The binder covers a mostly helical surface of pyrroline-5-carboxylate reductase from Rhodobacterales, where a short loop and an acidic stretch lie beside hydrophobic residues and a helix rich in arginine. The binder is an antibody Fv.

Target sequence: MTLVADDLAQQALEIWEVTRDDDIFDQVTKIIGTSSQTLEEAFKTAVRVRRAEKRAREMLAEEKAKLGKG

Starting design: VH: EVQLVESGGGLVQPGGSLRLSCAASGFTFSLYSIHWVRQAPGKGLEWVGWIFTLLDMTNYADSVKGRFTISADTSKNTAYLQMNSLRAEDTAVYYCARKGGERTSGGRRITELAYWGQGTLVTVSS VL: DIQMTQSPSSLSASVGDRVTITCRASQDIKNFLAWYQQKPGKAPKLLIYSASNLLSGVPSRFSGSGSGTDFTLTISSLQPEDFATYYCQQHYSDPYTFGQGTKVEIK

The predicted pose of the binder on its target:
């Protein structure tokens, strides 16, 4: 369940990175939510986690760059 | 017809709190993020934050992070901006806007702020 | 954060003039750039989406161009109803920053 949800989230976010259109998240949740609310909630969580992780990594990269500049 | 109507603006003292409402109609509320944008008198537009209820996500500008909270009641198609620890520089007209519009060729929606409310004035003054 | 710098801050023009407003992003935002028009006491109105596409109902005298970091809004023949303030906005990443605005005034 968690591995499947995370894989779907990764793929949806790859599409979103190109389009900036949030509709991809609705499309996925409609498809999986028809048969599994558990998978749907796991997918939404995975999207939130991956977006938060990306933002945190960007902030850390900026802080590391500041150290290099002295 | 897509409509957004802000309310709740008024006069408040520094350090005070105020809650704004953004009543939405004419669309499925959970499918679009709702953004708050403010404009100080005689100044430019400043993005404040957004909420996307489909994913239960929010984000905020650094200038308001920790003081402002965006929430929604999907049963009422209404977003809220809770403003705490208000400062004089928070004085502005506050707009809500919907990200996303009609689909274009290729089936994707436009991703800009296509629909705006009329704005509500918040004045933070001693 | 991505900084958006508009030029000029204001301009005076006559009806019929060609007007050009520029917007520069501090980093690559691809084509995730919008142009808005705002008249006094009104909410902003979306004119151009994806840097260069005219929103339905917007007069064809408006056009947008550019990608990456350098963008331009052009009004080919200024009309009386075009005297307003114009804003660019990036929506590549939050915070979704606006340019400082360009006020277009009657000469």
């Amino acid at each position: 369940m968690t591995l499947v949800a995370d894989d779907l989230a990764q793929q949806a976010l790859e599409i979103w990175e190109v389009t900036r259109d949030d509709d991809i998240f609705d499309q996925v949740t409609k498809i999986i939510g028809t048969s599994s609310q558990t998978l749907e909630e796991a997918f939404k969580t995975a999207v939130r986690v991956r977006r938060a992780e990306k933002r945190a990594r960007e902030m850390l990269a900026e802080e590391k760059a500041k150290l290099g500049k002295g | 017809e897509v409509q957004l109507v802000e309310s709740g603006g008024g006069l408040v003292q520094p350090g005070g709190s105020l809650r704004l409402s953004c009543a939405a109609s004419g669309f499925t509320f959970s499918l679009y993020s709702i953004h708050w944008v403010r404009q100080a008198p005689g100044k430019g537009l400043e993005w404040v934050g957004w909420i996307f209820t489909l994913l239960d996500m929010t984000n905020y500008a650094d200038s308001v992070k920790g003081r402002f909270t965006i929430s929604a009641d999907t049963s009422k198609n209404t977003a809220y901006l809770q403003m705490n620890s208000l400062r004089a520089e928070d004085t502005a007209v506050y707009y809500c806007a919907r990200k996303g519009g009609e689909r274009t060729s290729g089936g994707r929606r436009i991703t800009e702020l296509a629909y705006w409310g009329q704005g509500t004035l918040v004045t933070v003054s001693s | 954060d991505i900084q958006m710098t508009q030029s000029p801050s204001s301009l005076s023009a006559s009806v019929g003039d060609r007007v050009t407003i520029t917007c520069r992003a501090s980093q690559d935002i691809k084509n995730f750039l919008a142009w808005y028009q705002q008249k006094p006491g009104k909410a902003p109105k979306l004119l151009i989406y994806s840097a260069s596409n005219l929103l339905s109902g917007v007069p064809s005298r408006f056009s947008g161009s550019g990608s990456g970091t350098d963008f331009t809004l052009t009004i080919s023949s200024l009309q009386p109803e075009d005297f307003a303030t114009y804003y660019c906005q990036q929506h590549y990443s939050d915070p979704y920053t606006f340019g400082q605005g360009t006020k277009v005034e009657i000469k």

Binder residues carry H: or L: for the heavy or light chain, target residues have no prefix, and numbering is sequential along each chain. All structures and binding effects here are model predictions, and none is an experimental finding. Each variant is compared with the parent sequence, the best design up to that point.

What happens with isoleucine in place of H:Leu31, which rests against Asp26 from CDR-H1? The variant is more likely to bind, by the model, and becomes the parent sequence. Isoleucine touches the same aspartate, so the contacts leave the gain unexplained.

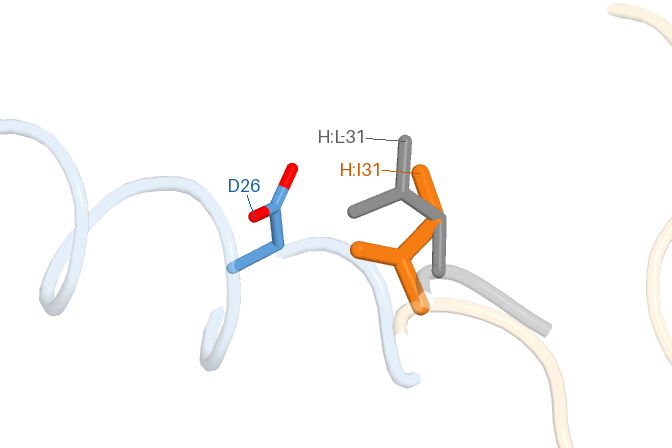
Isoleucine in place of H:Leu31 beside Asp26, with the old side chain gray, the new one orange and target residues blue. Dashes in these pictures mark polar contacts in a single prediction; a bond that most other predictions lack is treated as absent in the text.

How does asparagine fare in place of H:Ser33, which only grazes Asp22? The model finds binding less likely. Asparagine makes a hydrogen bond to Asp22, but the larger side chain may fit poorly enough to cancel that benefit.

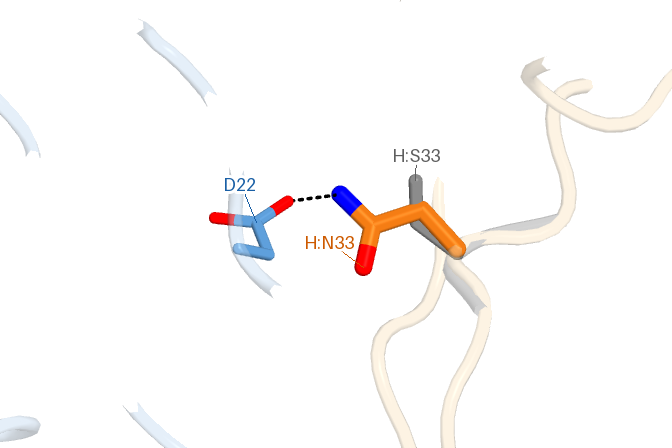
Asparagine in place of H:Ser33, with Asp22.

H:Met57 in CDR-H2 lies against Arg48 and Arg51, while H:Glu102 in CDR-H3 has no steady contact. What follows from glutamate in place of the first and arginine in place of the second? Predicted binding becomes more likely, and both mutations are kept. In a shifted pose, H:Glu57 forms salt bridges with Arg51 and Arg55. H:Arg102 pairs with Asp21 and Asp23 and touches Gln27, and H:Tyr32 gains contacts with Asp22 and Asp23. Matching charges on both patches probably helps, though neither mutation can be credited alone.

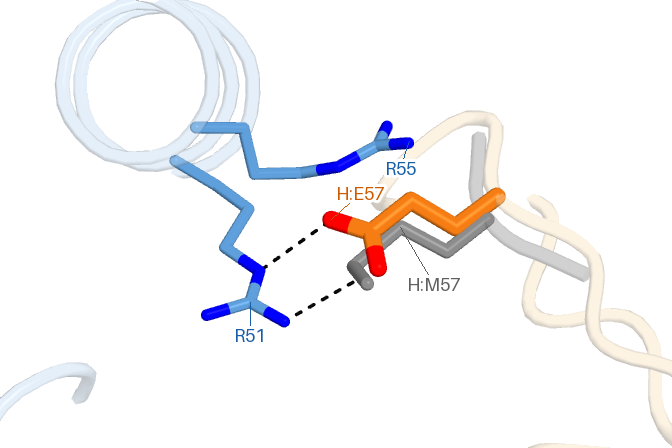
Glutamate in place of H:Met57, with Arg51 and Arg55 and the old binder laid onto the new pose.

What about tyrosine in place of H:Thr111, which sits against the loop residues Arg20 and Asp21? By the model, this variant is less likely to bind. The ring touches Thr19 and Asp21, while H:Arg102 loses both salt bridges. The added bulk may disturb how CDR-H3 settles on the target.

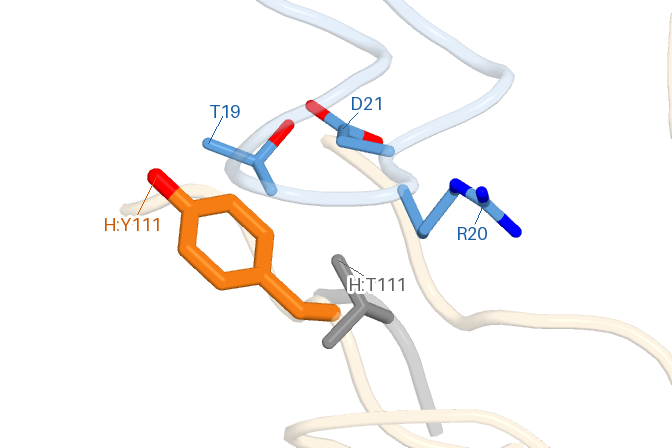
Tyrosine in place of H:Thr111, with Thr19, Arg20 and Asp21.

H:Tyr32 now lies across Asp22, Asp23 and Asp26, hydrogen bonding to the latter two. How does lysine do in its place? Binding is far less likely in the model. Lysine makes just a salt bridge to Asp23, and H:Arg102 loses its own to that residue. A complementary charge seems a poor substitute for a ring spanning all three aspartates.

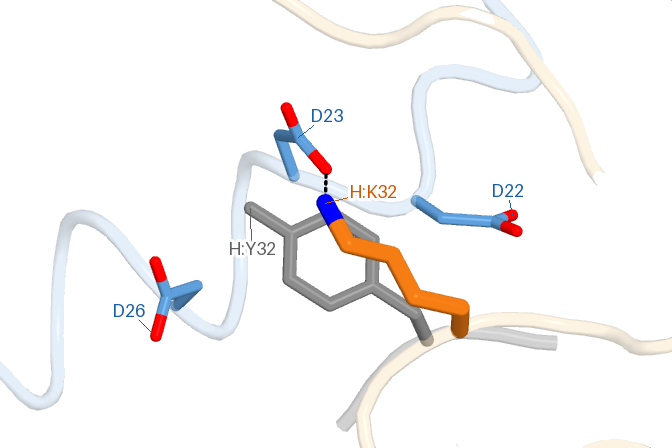
Lysine in place of H:Tyr32, with Asp22, Asp23 and Asp26.

What comes of glutamate in place of that same H:Tyr32, phenylalanine in place of H:Leu55, which touches Trp16 and Arg51, and isoleucine in place of H:Thr111 by Arg20 and Asp21? The model rates the variant much less likely to bind. The pose shifts, with phenylalanine against Phe25, Lys44, Val47 and Arg48, while isoleucine keeps the threonine's partners. Glutamate finds no steady contact, and H:Ser33 loses the hydrogen bonds it has been making to Asp22. Trading the ring for an acid near three aspartates is a plausible cause, though it is not isolated.

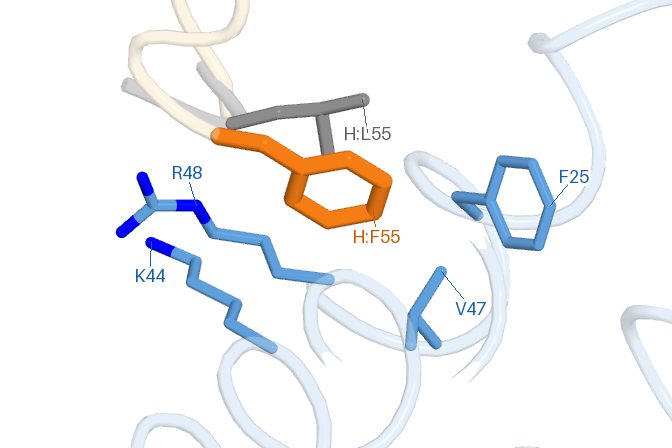
Phenylalanine in place of H:Leu55, with Phe25, Lys44, Val47 and Arg48 and the old binder laid onto the new pose.

H:Asp56 brushes Arg48 and Arg55, H:Arg102 pairs with Asp21 and Asp23, and H:Arg109 pairs with Asp21 and touches Thr19. What if glycine, glutamine and isoleucine take their respective places? The predicted chance of binding falls sharply. No reliable pose emerges, so new contacts cannot be read. Removing two positive charges from beside the acidic stretch may be responsible.

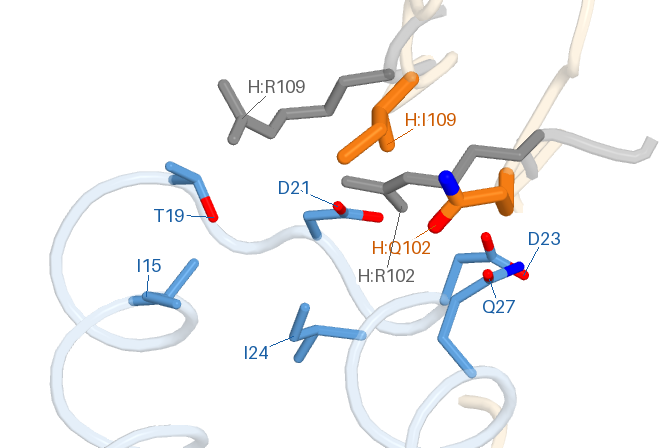
Glutamine in place of H:Arg102 and isoleucine in place of H:Arg109, laid onto the parent's pose near Thr19, Asp21, Asp23 and Gln27.

How does a variant fare with arginine in place of H:Ser33, hydrogen bonded to Asp22, leucine in place of H:Ile110, just reaching Asp21, and asparagine in place of H:Thr111, against Arg20 and Asp21? It is less likely to bind, by the model. Arginine pairs with Asp22 but comes close to the like charge of Arg51. Leucine has no steady contact, and asparagine bonds to the Thr19 backbone. The pose shifts and H:Tyr32 loses its hold on Asp22 and Asp23, perhaps because position 33 has little room.

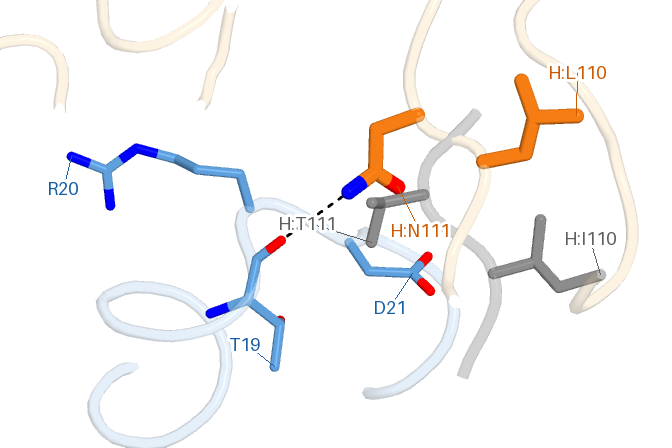
Asparagine in place of H:Thr111 and leucine in place of H:Ile110, with Thr19, Arg20 and Asp21.

What does proline do in place of H:Thr53, whose backbone hydrogen bonds to Arg48? The model makes binding far less likely. That bond survives, yet H:Arg102 loses Asp21 and Gln27. Local contacts do not explain so large a drop, though proline may strain CDR-H2.

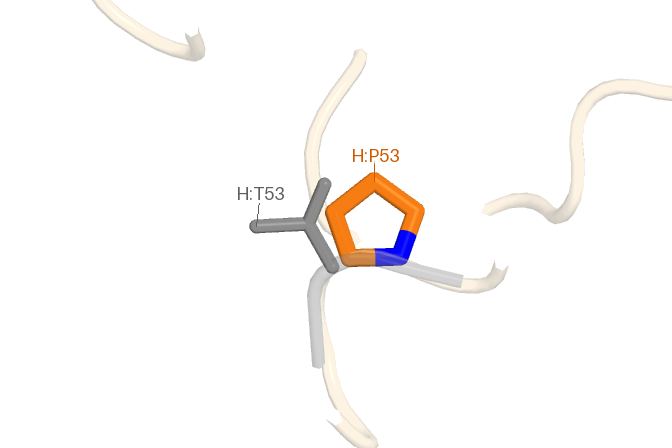
Proline in place of H:Thr53, with no target residue close enough to be drawn.

H:Ile31 touches Phe25 and Asp26, H:Lys99 bonds to the Arg20 backbone, and L:His91 has no steady contact. What is the effect of leucine, arginine and asparagine in their respective places? This variant is more likely to bind in the model and becomes the parent sequence. H:Leu31 touches Asp26 and Thr29, H:Arg99 lies against Arg20, and L:Asn91 also lacks a steady contact. Nothing here clearly explains the gain. Since isoleucine won earlier, the leucine may suit the newer pose or simply be carried by the other mutations.

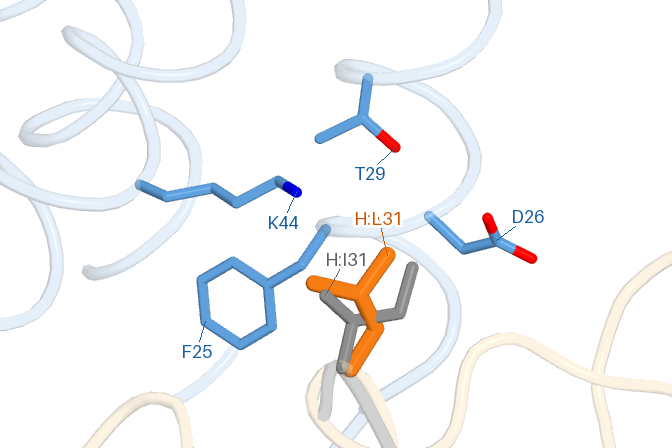
Leucine in place of H:Ile31, with Phe25, Asp26, Thr29 and Lys44.

What results from methionine in place of H:Phe52, which packs against Trp16, Asp22 and Phe25, with lysine in place of H:Arg99 beside Arg20? Modelled binding is much less likely. The pose moves, methionine exchanges Trp16 for Arg51, and lysine pairs with Asp21. Because earlier parents carried that lysine, losing the ring's fit against two aromatic residues is a reasonable suspect, though both mutations may matter.

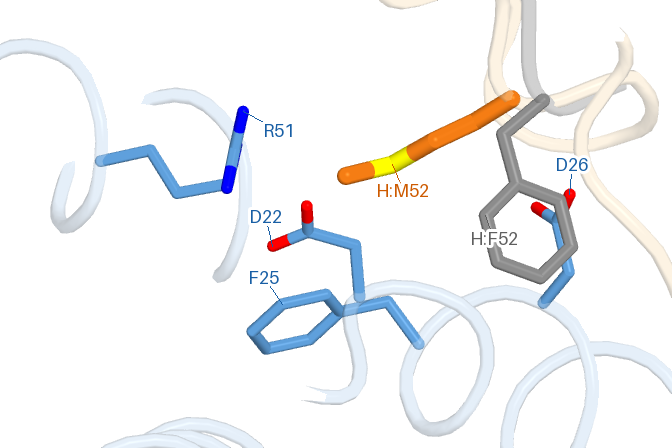
Methionine in place of H:Phe52, with Asp22, Phe25, Asp26 and Arg51 and the old binder laid onto the new pose.

H:Ser33 bonds to Asp22, H:Leu55 touches Trp16 and Arg51, and H:Arg99 touches Arg20. How do histidine, isoleucine and glutamine do in their respective places? Together they leave the variant far less likely to bind, by the model. The pose is too uncertain to assign contacts or blame, although each larger residue tried at position 33 accompanies a setback.

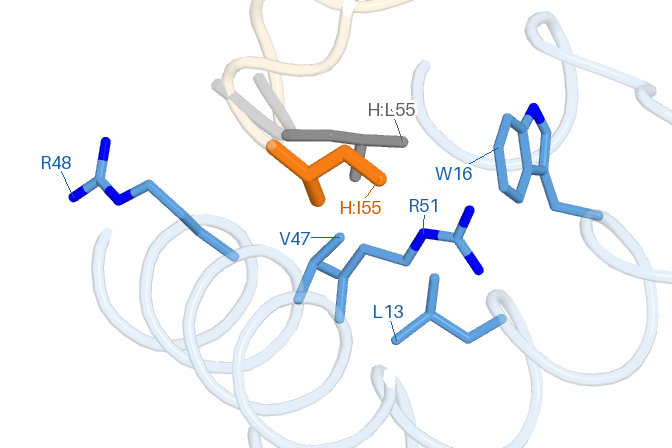
Isoleucine in place of H:Leu55, laid onto the parent's pose near Trp16, Val47, Arg48 and Arg51.

What if isoleucine in place of H:Leu55 comes instead with phenylalanine in place of H:Leu31, against Asp26 and Thr29, and tyrosine in place of H:Arg102, paired with Asp21 and Asp23? The model judges binding less likely. Isoleucine keeps Trp16 and Arg51 and adds a backbone hydrogen bond to Arg55. Phenylalanine also reaches Lys44, but tyrosine only skims Asp23. The lost salt bridges could contribute, as could either hydrophobic replacement.

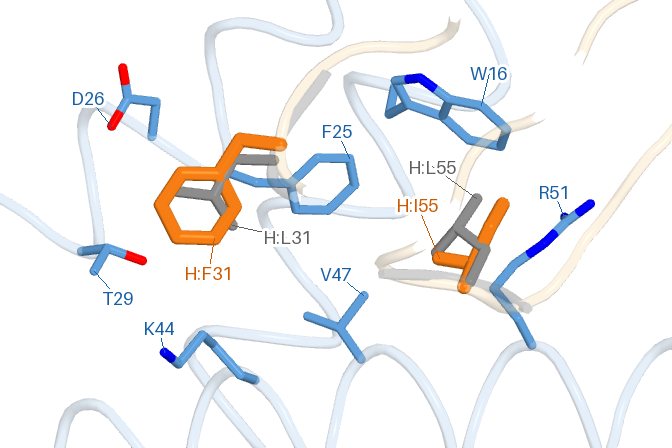
Isoleucine in place of H:Leu55 and phenylalanine in place of H:Leu31, with Trp16, Asp26, Thr29, Lys44 and Arg51 among the residues drawn.

What happens with histidine in place of that salt-bridging H:Arg102 and leucine in place of L:Tyr96, which hydrogen bonds to Arg20? The variant is about as likely to bind, by the model, and the parent sequence stays. Histidine hardly meets Asp23, leucine has no steady contact, and H:Asp56 gains contact with Arg48. The salt bridges at position 102 thus appear dispensable, at least in this combination.

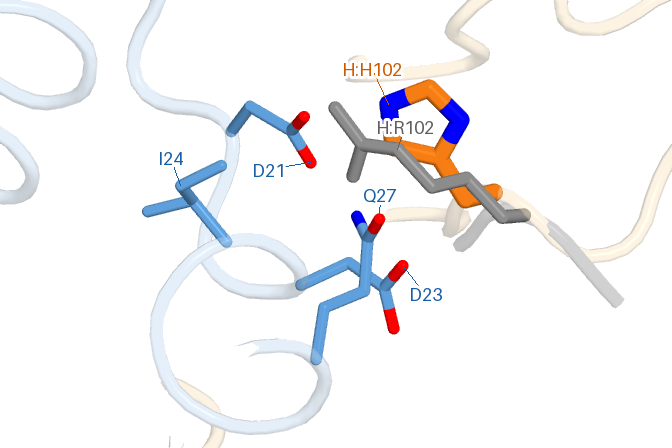
Histidine in place of H:Arg102, with Asp21, Asp23, Ile24 and Gln27.

How does aspartate fare in place of H:Leu31, against Asp26 and Thr29, alongside lysine in place of H:Arg99, against Arg20? Binding becomes far less likely in the model. Aspartate pairs with Lys30 but sits near Asp26, and lysine makes only glancing contacts. The pose shifts, and H:Tyr32 loses Asp22 and Asp23. Repulsion from Asp26 is a likely factor, although the lysine may share responsibility.

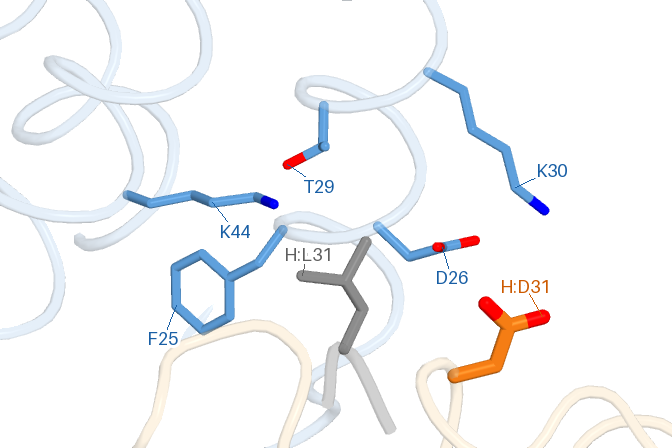
Aspartate in place of H:Leu31, with Phe25, Asp26, Thr29, Lys30 and Lys44.

The best design overall carries H:Glu57, H:Arg99, H:Arg102 and L:Asn91, with position 31 back at leucine. By the model, it is far more likely to bind than the starting design, and its interface is predicted with confidence.

Final design: VH: EVQLVESGGGLVQPGGSLRLSCAASGFTFSLYSIHWVRQAPGKGLEWVGWIFTLLDETNYADSVKGRFTISADTSKNTAYLQMNSLRAEDTAVYYCARRGGRRTSGGRRITELAYWGQGTLVTVSS VL: DIQMTQSPSSLSASVGDRVTITCRASQDIKNFLAWYQQKPGKAPKLLIYSASNLLSGVPSRFSGSGSGTDFTLTISSLQPEDFATYYCQQNYSDPYTFGQGTKVEIK

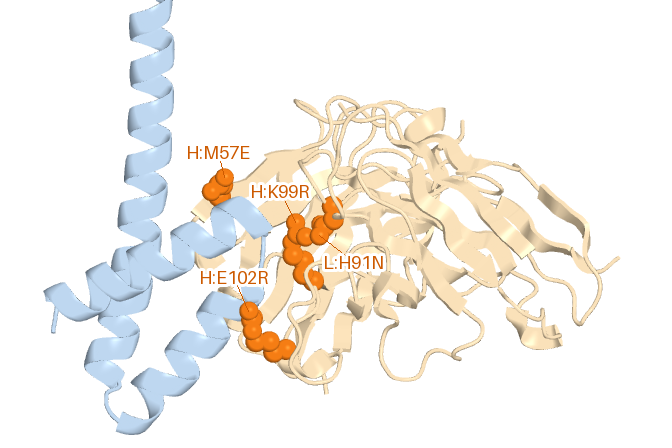
The final complex, with the target pale blue, the binder pale orange and side chains that differ from the start as orange spheres.

What does this target want from a binder? Over Asp22, Asp23 and Asp26, the predictions favor a hydrogen-bonding aromatic at H:Tyr32, flanked by a small polar H:Ser33 and an aliphatic H:Leu31. Around Trp16, Phe25 and Val47, they favor hydrophobic packing from H:Phe52, H:Leu54 and H:Leu55, and an acid, H:Glu57, facing Arg51 and Arg55. Along the loop, the favored design uses H:Arg109 against Asp21, H:Arg99 against Arg20 and a compact H:Thr111. H:Arg102 complements the aspartates but appears replaceable.

The predictions disfavor charged replacements for H:Tyr32, proline at H:Thr53, and added bulk at H:Ser33 or H:Thr111. Less certainly, because other mutations came along, they argue against an acid at H:Leu31, losing the ring of H:Phe52, replacing H:Arg99, or removing H:Arg102 and H:Arg109 together. A new salt bridge or hydrogen bond is no assurance of better predicted binding, especially when established contacts are lost.